# Designing a minibinder against a TetR regulatory protein

The target was the regulatory protein TetR from Lactobacillaceae, and the sequence used may represent a single domain. The site was a mostly helical surface where hydrophobic side chains lay among polar and charged ones.

Target sequence: MKIKTEEQYNKIINGATIILLTEGLATFSTIKVAKLINMSQSNIYVYFKNKDDLLVSVFRYHQKKYIHFLAAKWDPSRSPKAVLTNFVTALNQFHTDNKDSLEVIWLVRQSPKLRQLIPQVADDEIFVKIFKWLESLQKQGKVRPLPLMYLTNLVFSAVINYFQLLDSQELTSNEMSIEEIVTPLSALLFV

Starting minibinder, 64 residues: MTEEEFQQTPLFKKLMRLARIGPGPELEESSKKAFSAYGAKGASPEEMKELLYKLIEDYQKAQS

Here is the predicted structure of the unmutated complex.
């Protein structure tokens, strides 16, 4: 009988993160994860049902860090633009400290199959709070009358795209700072 | 390409960052082994990935 440990669980998650971000989703292999971390494939499957369960668990591990960070920075008492500015600034700080985490979240969200398996918005209290806040602003005519899932994904995607441009060196922070992204995002979101 | 140029490739830097492997004598030794094998196998991106995975594996074994 094999006993699960937090140390071994984290070792698998970290190794899977390396393989995922290096190979991409289509060529992700639990055999490569096992080899990288000096663990048998059978021992990996003590922790995870299958490859998809491992990938979803990698997503959840990184999303949990993001959710925890987002919840700590949430302050809906500020003006709508100030809330957006705080969110964008917080995402930049989170990315600086957890560069791999946002990349994992983005990559897994590219798979229609995996999107059906990952946690939904209603499964986390902070996302429920954010959506209720945005819904209230829509009723006041302050947020565009478009589906909030679309609007929130636009904002998230735009911030991720900015990080990708910096990482590829197609853009420098001197050419466009993270703070400058708030203006176009505000125009997208608010009326 | 030189050993220094090998260590400056985007893939080398990405994998060392992801594996949280910093500069030091053990990394230099592992990088030298990977560079030697790189020349013997050619320059394909896939072969480079496999050599860098081997570097990470060997580094982690040396830490245990």
């Amino acid at each position: 009988m094999k006993i699960k440990t937090e140390e071994q669980y984290n070792k698998i998650i970290n190794g899977a993160t390396i393989i995922l971000l290096t190979e991409g989703l289509a060529t992700f292999s639990t055999i490569k994860v096992a080899k990288l971390i000096n663990m048998s494939q059978s021992n990996i499957y003590v922790y995870f049902k299958n490859k998809d369960d491992l990938l979803v668990s990698v997503f959840r591990y990184h999303q949990k860090k993001y959710i925890h960070f987002l919840a700590a920075k949430w302050d809906p008492s500020r003006s709508p633009k100030a809330v957006l500015t705080n969110f964008v600034t917080a995402l930049n700080q989170f990315h600086t400290d957890n560069k791999d985490s946002l990349e994992v979240i983005w990559l897994v969200r590219q798979s229609p199959k995996l999107r059906q398996l990952i946690p939904q918005v209603a499964d986390d209290e902070i996302f429920v709070k954010i959506f209720k806040w945005l819904e209230s602003l829509q009723k006041q005519g302050k947020v565009r009358p478009l589906p909030l899932m679309y609007l929130t994904n636009l904002v998230f995607s735009a911030v991720i795209n900015y990080f990708q441009l910096l990482d590829s060196q197609e853009l420098t922070s001197n050419e466009m700072s993270i703070e400058e992204i708030v203006t176009p995002l505000s125009a997208l979101l608010f009326v | 390409m030189t050993e220094e140029e090998f260590q400056q490739t985007p893939l080398f830097k990405k994998l060392m960052r992801l594996a949280r492997i910093g500069p030091g004598p053990e990394l230099e030794e592992s990088s030298k082994k990977a560079f030697s094998a790189y020349g013997a196998k050619g320059a394909s991106p896939e072969e480079m990935k496999e050599l860098l995975y081997k570097l990470i594996e060997d580094y982690q074994k040396a830490q245990s």

The binder's helix 2 initially lay against target I18, L21, T22 and E103, while its helix 4 met target I19, T22, E23, L36 and N38. All structures and binding effects here were computed, and only experiments could confirm them. Each round mutated the parent sequence, meaning the best design up to that point. Mutations always refer to the binder, and target residues are labelled as such.

## The binding faces of helices 2 and 4

Round 1 made E46->L/E57->K in helix 4. E46 had sat near the like-charged target E23, and E57 had grazed target K35, L36 and N38. Introducing the pair gave a steep decline in predicted binding, with no reliable placement on the target. A lysine beside target K35 may have been repelled, although either mutation could have been responsible.

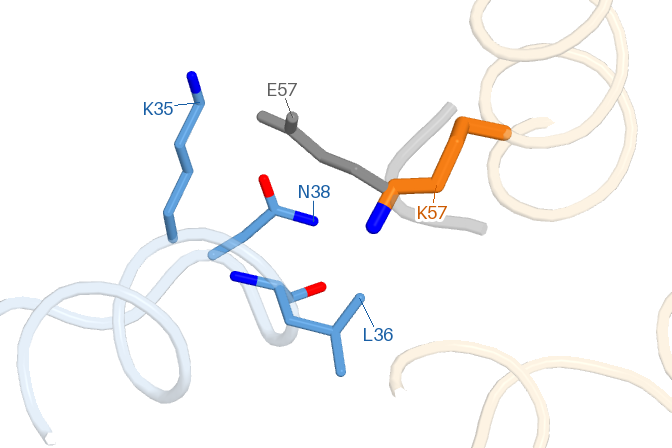
E57->K is overlaid on the parent pose near target K35, L36 and N38, with the old side chain gray, the new one orange and target residues blue. Here and below, any dashes link polar atoms that lie close in one sampled model; the text follows the consensus of the predictions, so the two can differ.

Round 2 tried R20->Y/I56->V. R20 in helix 2 had been near another positive charge, target K65, and I56 in helix 4 had rested on target L36. This sequence was predicted to bind far more loosely, and its position was uncertain. The shorter valine may have covered the target leucine less well.

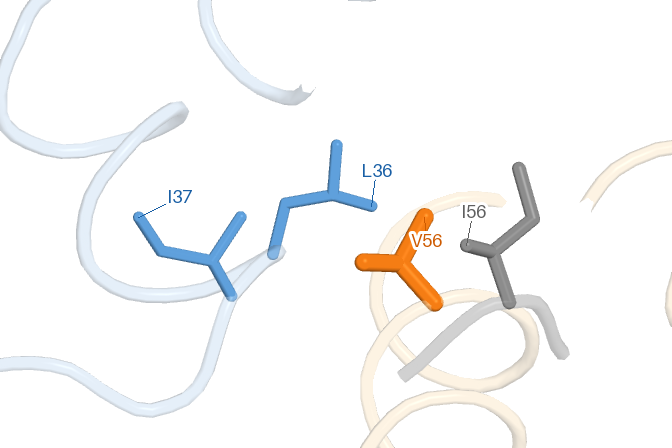
I56->V is overlaid on the parent pose beside target L36 and I37.

Round 3 combined L18->M/E57->Y/K61->I. L18 in helix 2 had nestled against target I18 and L21, while K61 in helix 4 met target N38, which E57 also brushed. The computed affinity trailed that of the parent sequence by a wide margin. No dependable contacts emerged to show which change mattered.

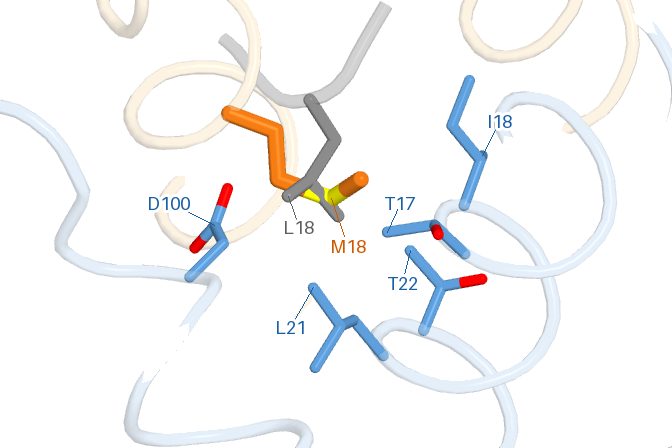
L18->M is shown among target T17, I18, L21, T22 and D100.

Round 4 introduced R17->D/Y53->T. R17 in helix 2 had skimmed target K99 and D100. Y53 in helix 4 had lain across target I19, T22, E23 and L36, hydrogen bonding to the glutamate. The variant probably bound much worse, and no convincing complex was found. Threonine kept a hydroxyl but presumably lacked the ring's reach and breadth.

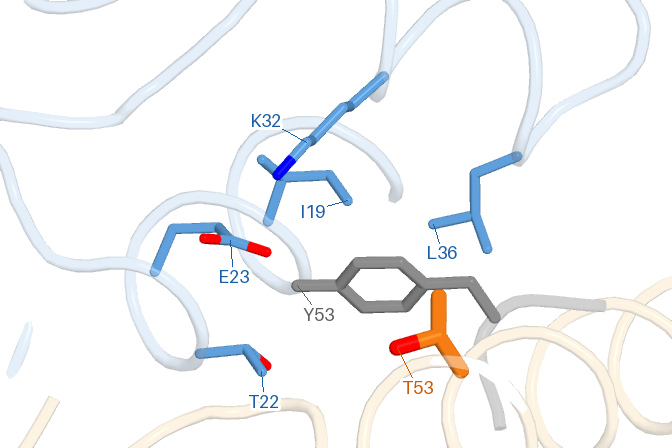
Y53->T is overlaid on the parent pose near target I19, T22, E23 and L36.

Round 5 made L18->Y/I56->S/Q60->H. L18 had contacted target I18 and L21, I56 had met target L36, and Q60, late in helix 4, had just reached target L36 and I37. Modeling suggested that the binder lost much of its affinity, along with any well-defined placement. Crowding at position 18 or lost hydrophobic contact at 56 could have contributed.

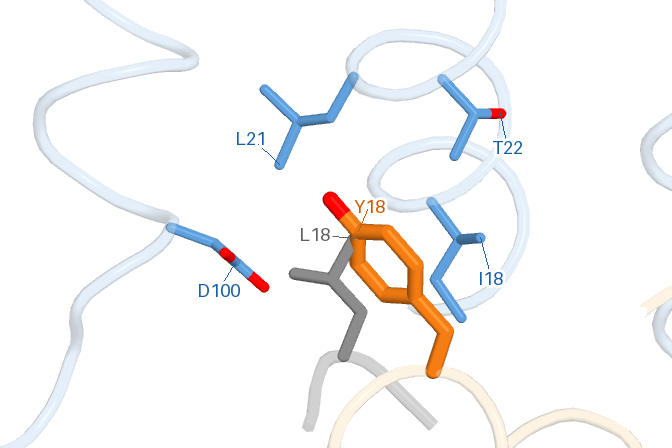
L18->Y is shown with target I18, L21, T22 and D100.

Round 6 tested Y53->D/E57->N, replacing the ring that spanned target I19, T22, E23 and L36 and the glutamate near target K35. Predicted association was strongly disfavored relative to the parent sequence, and the geometry was unresolved. Like threonine, aspartate probably left the tyrosine's surface uncovered, and it may also have repelled target E23.

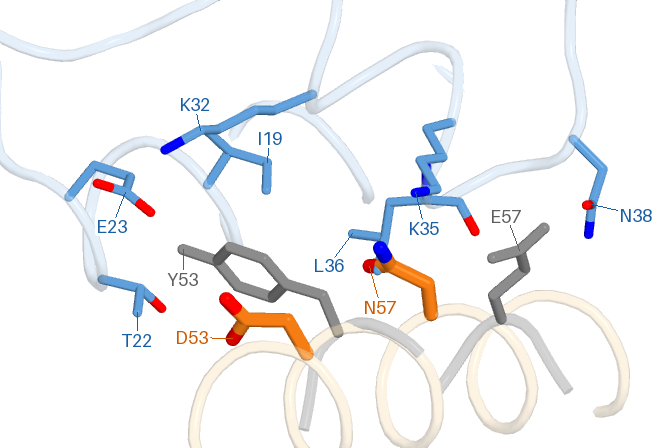
Y53->D/E57->N is overlaid on the parent pose near target I19, T22, E23, K35, L36 and N38.

## The far end of helix 4

Round 7 tried R20->L/Q60->L, removing the charge near target K65 and the amide that grazed target L36 and I37. The two leucines brought a sharp fall in predicted binding and no trustworthy pose. Both replacements of R20 had now accompanied losses, so it may have had a role its contacts did not reveal, though neither was tested alone.

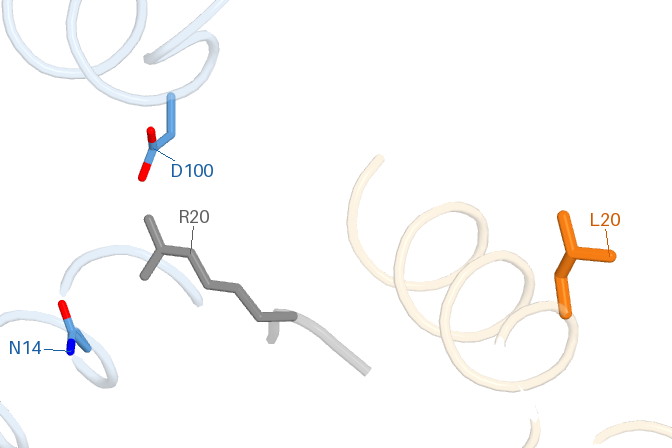
R20->L is overlaid on the parent pose near target N14 and D100.

Round 8, still working from the starting design, made M48->V/E57->Q/Q60->F in helix 4. M48 had no lasting target contact, and the other two had only skirted the target stretch from K35 to N38. This sequence was predicted to bind more tightly and became the parent sequence.

Q57 now lay against target K35 and L36, and F60 against target K11 and I37, while V48 made no steady contact. The binder also shifted. In helix 2, P10 reached target Q169 and I21 settled on target N14 and I18, whereas L15 left target T22, L18 left target I18, and R20 moved away from target K65. A phenyl ring plausibly suited the target's isoleucine and the hydrocarbon stem of its lysine, but the gain belonged to the three mutations together.

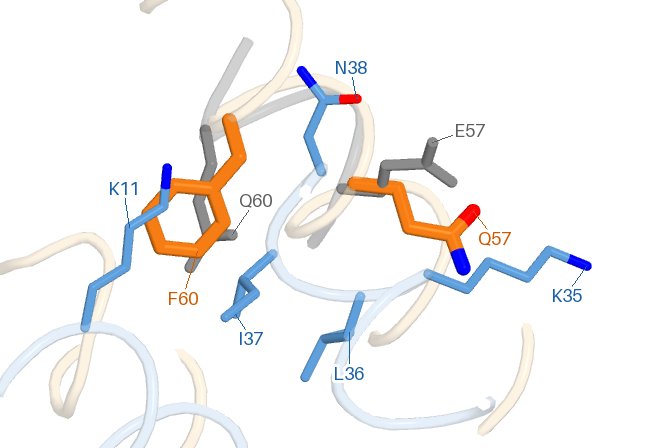
E57->Q/Q60->F is shown with target K11, K35, L36, I37 and N38.

Round 9 introduced G22->A/Q57->E/F60->Y. G22 in helix 2 had brushed target N14 and I18, Q57 had met target K35 and L36, and F60 had met target K11 and I37. The modelled affinity trailed that of the new parent sequence. E57 formed a salt bridge with target K35 and a backbone hydrogen bond with target N38, but Y60 kept only target I37, and A22 held no contact. The binder shifted, bringing L18 onto target I18 and D100 while undoing the recent gains at P10 and I21. The new interactions apparently did not repay the lost packing.

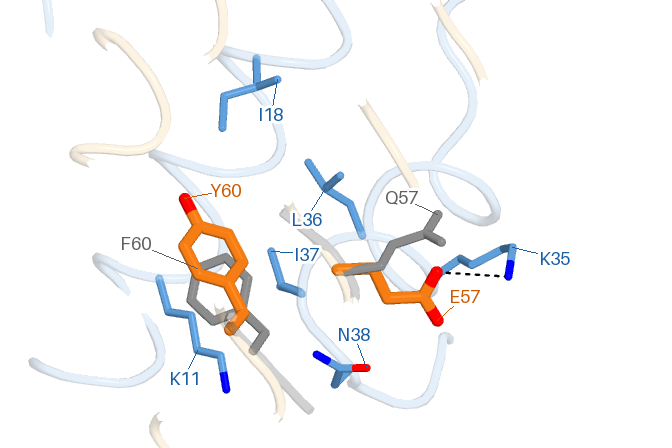
Q57->E/F60->Y is shown with target K11, K35, L36, I37 and N38.

## The hydrophobic patch and the scaffold behind it

Round 10 made L27->K/A37->S, in a loop and helix 3 respectively, where neither residue had steadily touched the target. The variant probably bound far worse and could not be placed reliably. Contacts did not explain this, although the more polar side chains may have disturbed the binder's fold.

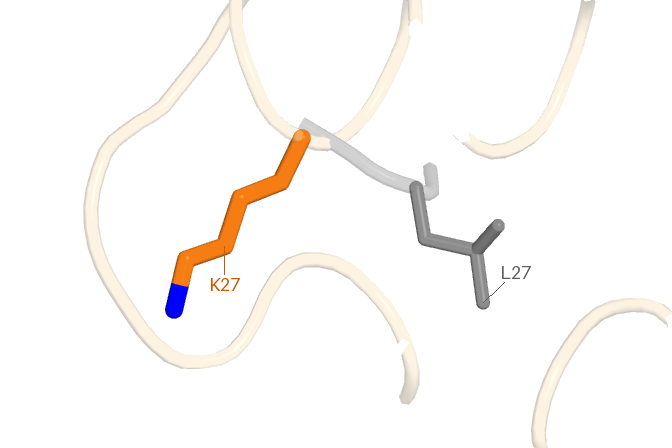
L27->K is shown with no target residue close enough to draw.

Round 11 combined K13->Y/K49->N/I56->R. K13 in helix 2 had grazed target Q169. In helix 4, K49 had touched target T22 and formed a salt bridge with target E23, while I56 covered target I18 and L36. Modeling suggested a large loss of affinity, with no settled pose. Removing a charge pair and putting arginine against hydrophobic side chains were both plausible costs.

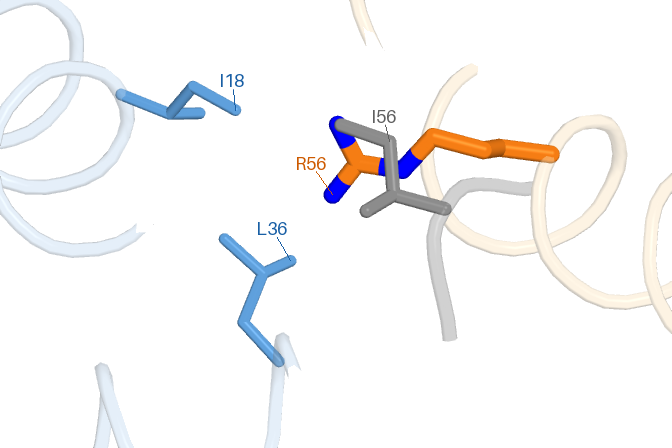
I56->R is overlaid on the parent pose beside target I18 and L36.

Round 12 tested L18->H/F60->Q/K61->L. L18 had leaned on target L21, F60 on target K11 and I37, and K61 on target N38. Computed association was heavily disfavored relative to the parent sequence, and no clear arrangement emerged. Making two hydrophobic contacts polar probably hurt. Methionine, tyrosine and histidine at position 18 had all accompanied losses, hinting that leucine's shape mattered too.

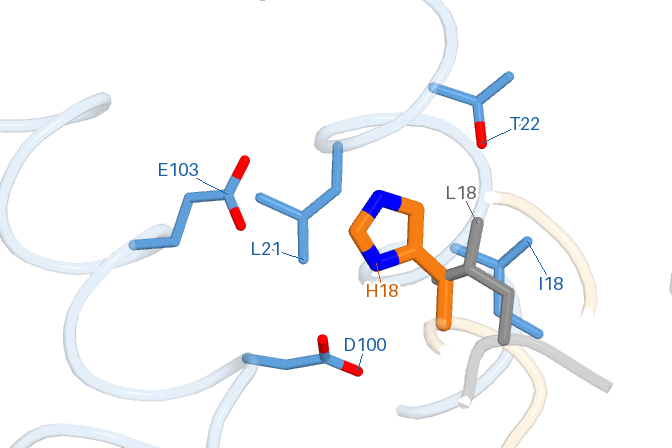
L18->H is shown with target I18, L21, T22, D100 and E103.

Round 13 made I56->A/Q57->M/F60->N, altering a strip of helix 4 that had covered target K11, I18, K35, L36 and I37. Introducing these gave a large decline in predicted binding and left the new contacts uncertain. Alanine and asparagine offered much less nonpolar surface than isoleucine and phenylalanine, which likely weakened the fit.

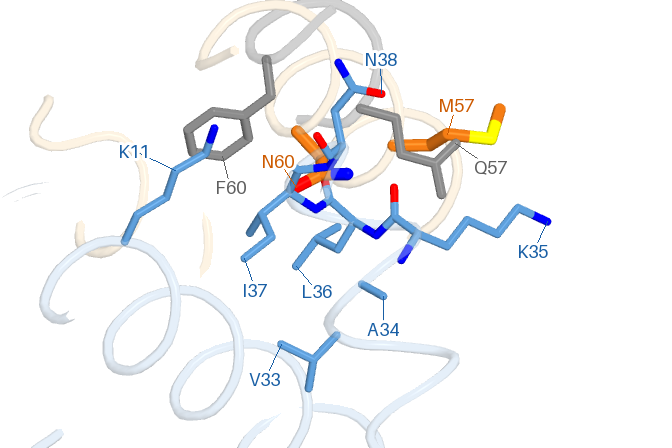
Q57->M/F60->N is overlaid on the parent pose near target K11, K35, L36, I37 and N38.

## Polar contacts and the ends of helix 2

Round 14 tried P10->K/Y53->M. P10, early in helix 2, had rested on target S168 and Q169. Y53 had covered target I19, T22 and L36 and hydrogen bonded to target T22 and E23. This sequence was predicted to bind more loosely. K10 touched target D167 and hydrogen bonded to its backbone. M53 met target I18 and T22 without hydrogen bonds, and K49 lost its hold on target T22 and E23. Methionine seemed to replace some of tyrosine's packing but none of its polar work.

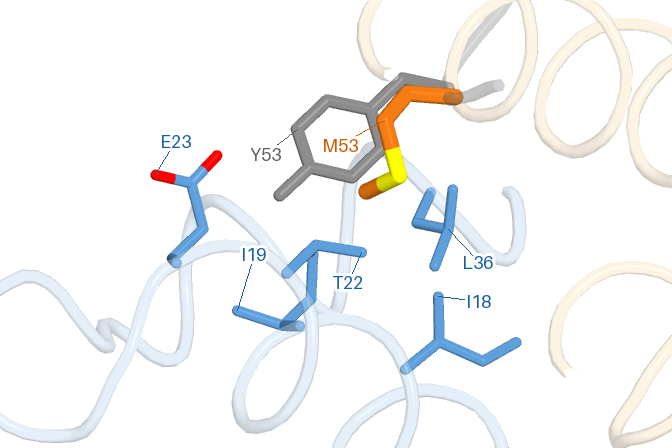
Y53->M is shown with target I18, I19, T22, E23 and L36.

Round 15 introduced Q8->D/G22->K. Q8 in helix 1 had shared a backbone hydrogen bond with target Q169, and G22 had lightly touched target N14 and I18. The expected affinity fell short of that of the parent sequence. Neither new residue held a target contact, and the binder shifted, parting P10 from target Q169 and I21 from target N14 and I18. Round 9 had shown the same losses, so a side chain at position 22 may have hindered close approach.

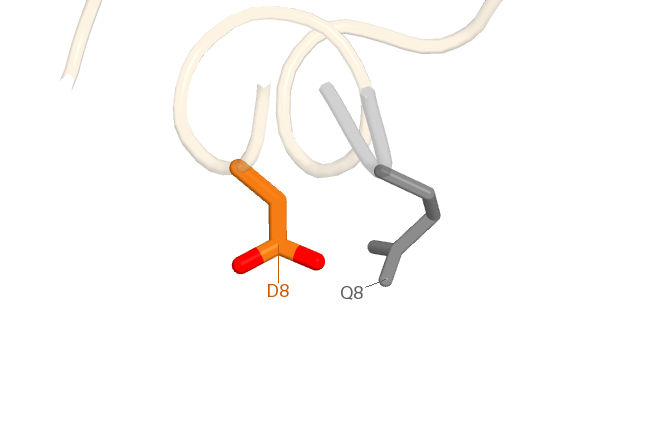
Q8->D is shown with the old binder overlaid on the new pose and no target residue near enough to draw.

Round 16 made K14->Q/I21->V in helix 2. K14 had lain on target L21, hydrogen bonded to its backbone and formed a salt bridge with target E103. I21 had contacted target N14, I18 and D100. The variant probably bound much worse. V21 still engaged target N14, T17 and I18, adding a backbone hydrogen bond with the asparagine, but Q14 kept no steady contact. Losing lysine's reach and charge seemed the likelier cause, though it was not isolated.

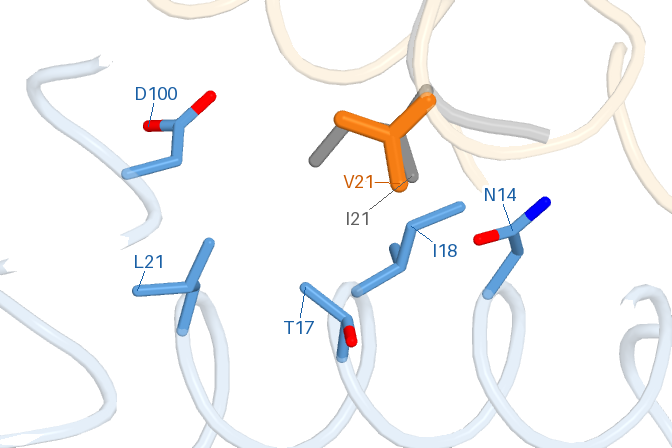
I21->V is shown with target N14, T17, I18, L21 and D100.

Round 17 combined P10->Y/R17->Q/K49->N. P10 had met target S168 and Q169, R17 had lain along target K99, and K49 had touched target T22 and paired with target E23. Modeling suggested that affinity dropped sharply. Y10 hydrogen bonded to target E103 and touched target D167, but Q17 only skimmed target K99 and D100, and N49 scarcely reached target T22. As in round 11, losing the salt bridge at position 49 may have mattered.

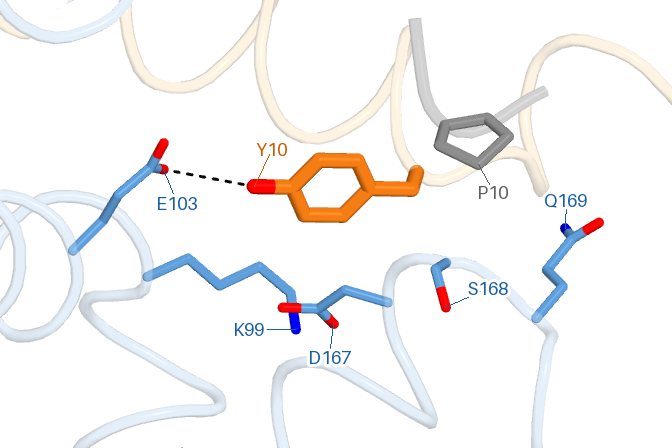
P10->Y is shown with target K99, E103, D167, S168 and Q169.

Round 18 tested P23->M/E47->Q, in helices 2 and 4, where neither residue had a persistent target contact. Predicted association was favored over that of the parent sequence, and both mutations were kept. Neither new residue steadily touched the target, so contacts did not explain the gain. An effect on the binder's own helices or overall charge was possible.

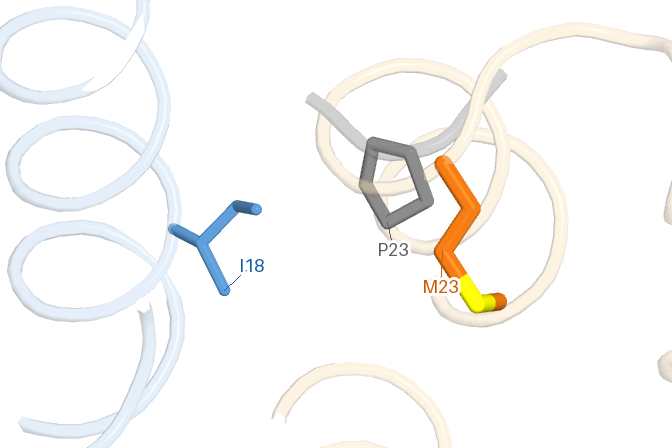
P23->M is shown with target I18.

## The whole interface

The best design came from round 18 and carried P23->M/E47->Q/M48->V/E57->Q/Q60->F. It was predicted to bind far better than the starting design, with a confidently modelled interface.

Final sequence: MTEEEFQQTPLFKKLMRLARIGMGPELEESSKKAFSAYGAKGASPEQVKELLYKLIQDYFKAQS

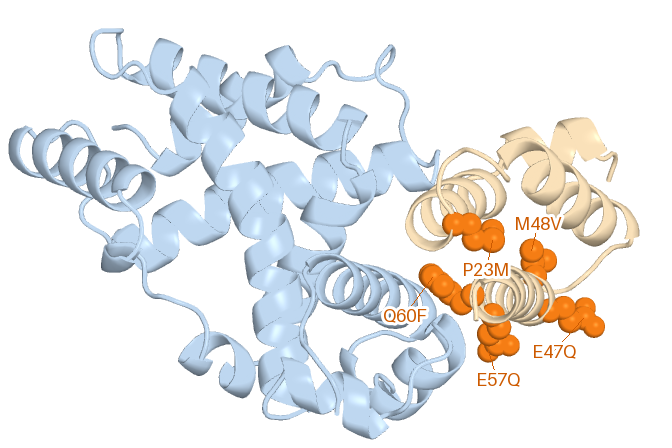
The final complex is shown with the target pale blue, the binder pale orange and side chains that differ from the start as orange spheres.

On helix 2, the predictions favored a long, positive K14 reaching target L21 and E103, with R17 lying along target K99 and pairing with target D100. Beside them, branched hydrophobic residues suited the surface: L18 on target L21, and I21 on target N14, I18 and D100.

On helix 4, they favored a positive K49 opposite target E23, and Y53 with a ring for target I19 and L36 and a hydroxyl for target T22 and E23. Hydrophobic I56 covered target I18 and L36, neutral Q57 met target K35 and L36, and aromatic F60 met target K11 and I37. K61 and S64 completed the edge at target N38.

Because every round changed several residues, these individual preferences remained inferences. The predictions argued against neutralizing binder positions 14 or 49, replacing the tyrosine at 53, making 18, 56 or 60 smaller or more polar, and adding a side chain at 22. They also favored care with the scaffold, where mutations without steady target contacts moved predicted binding in both directions.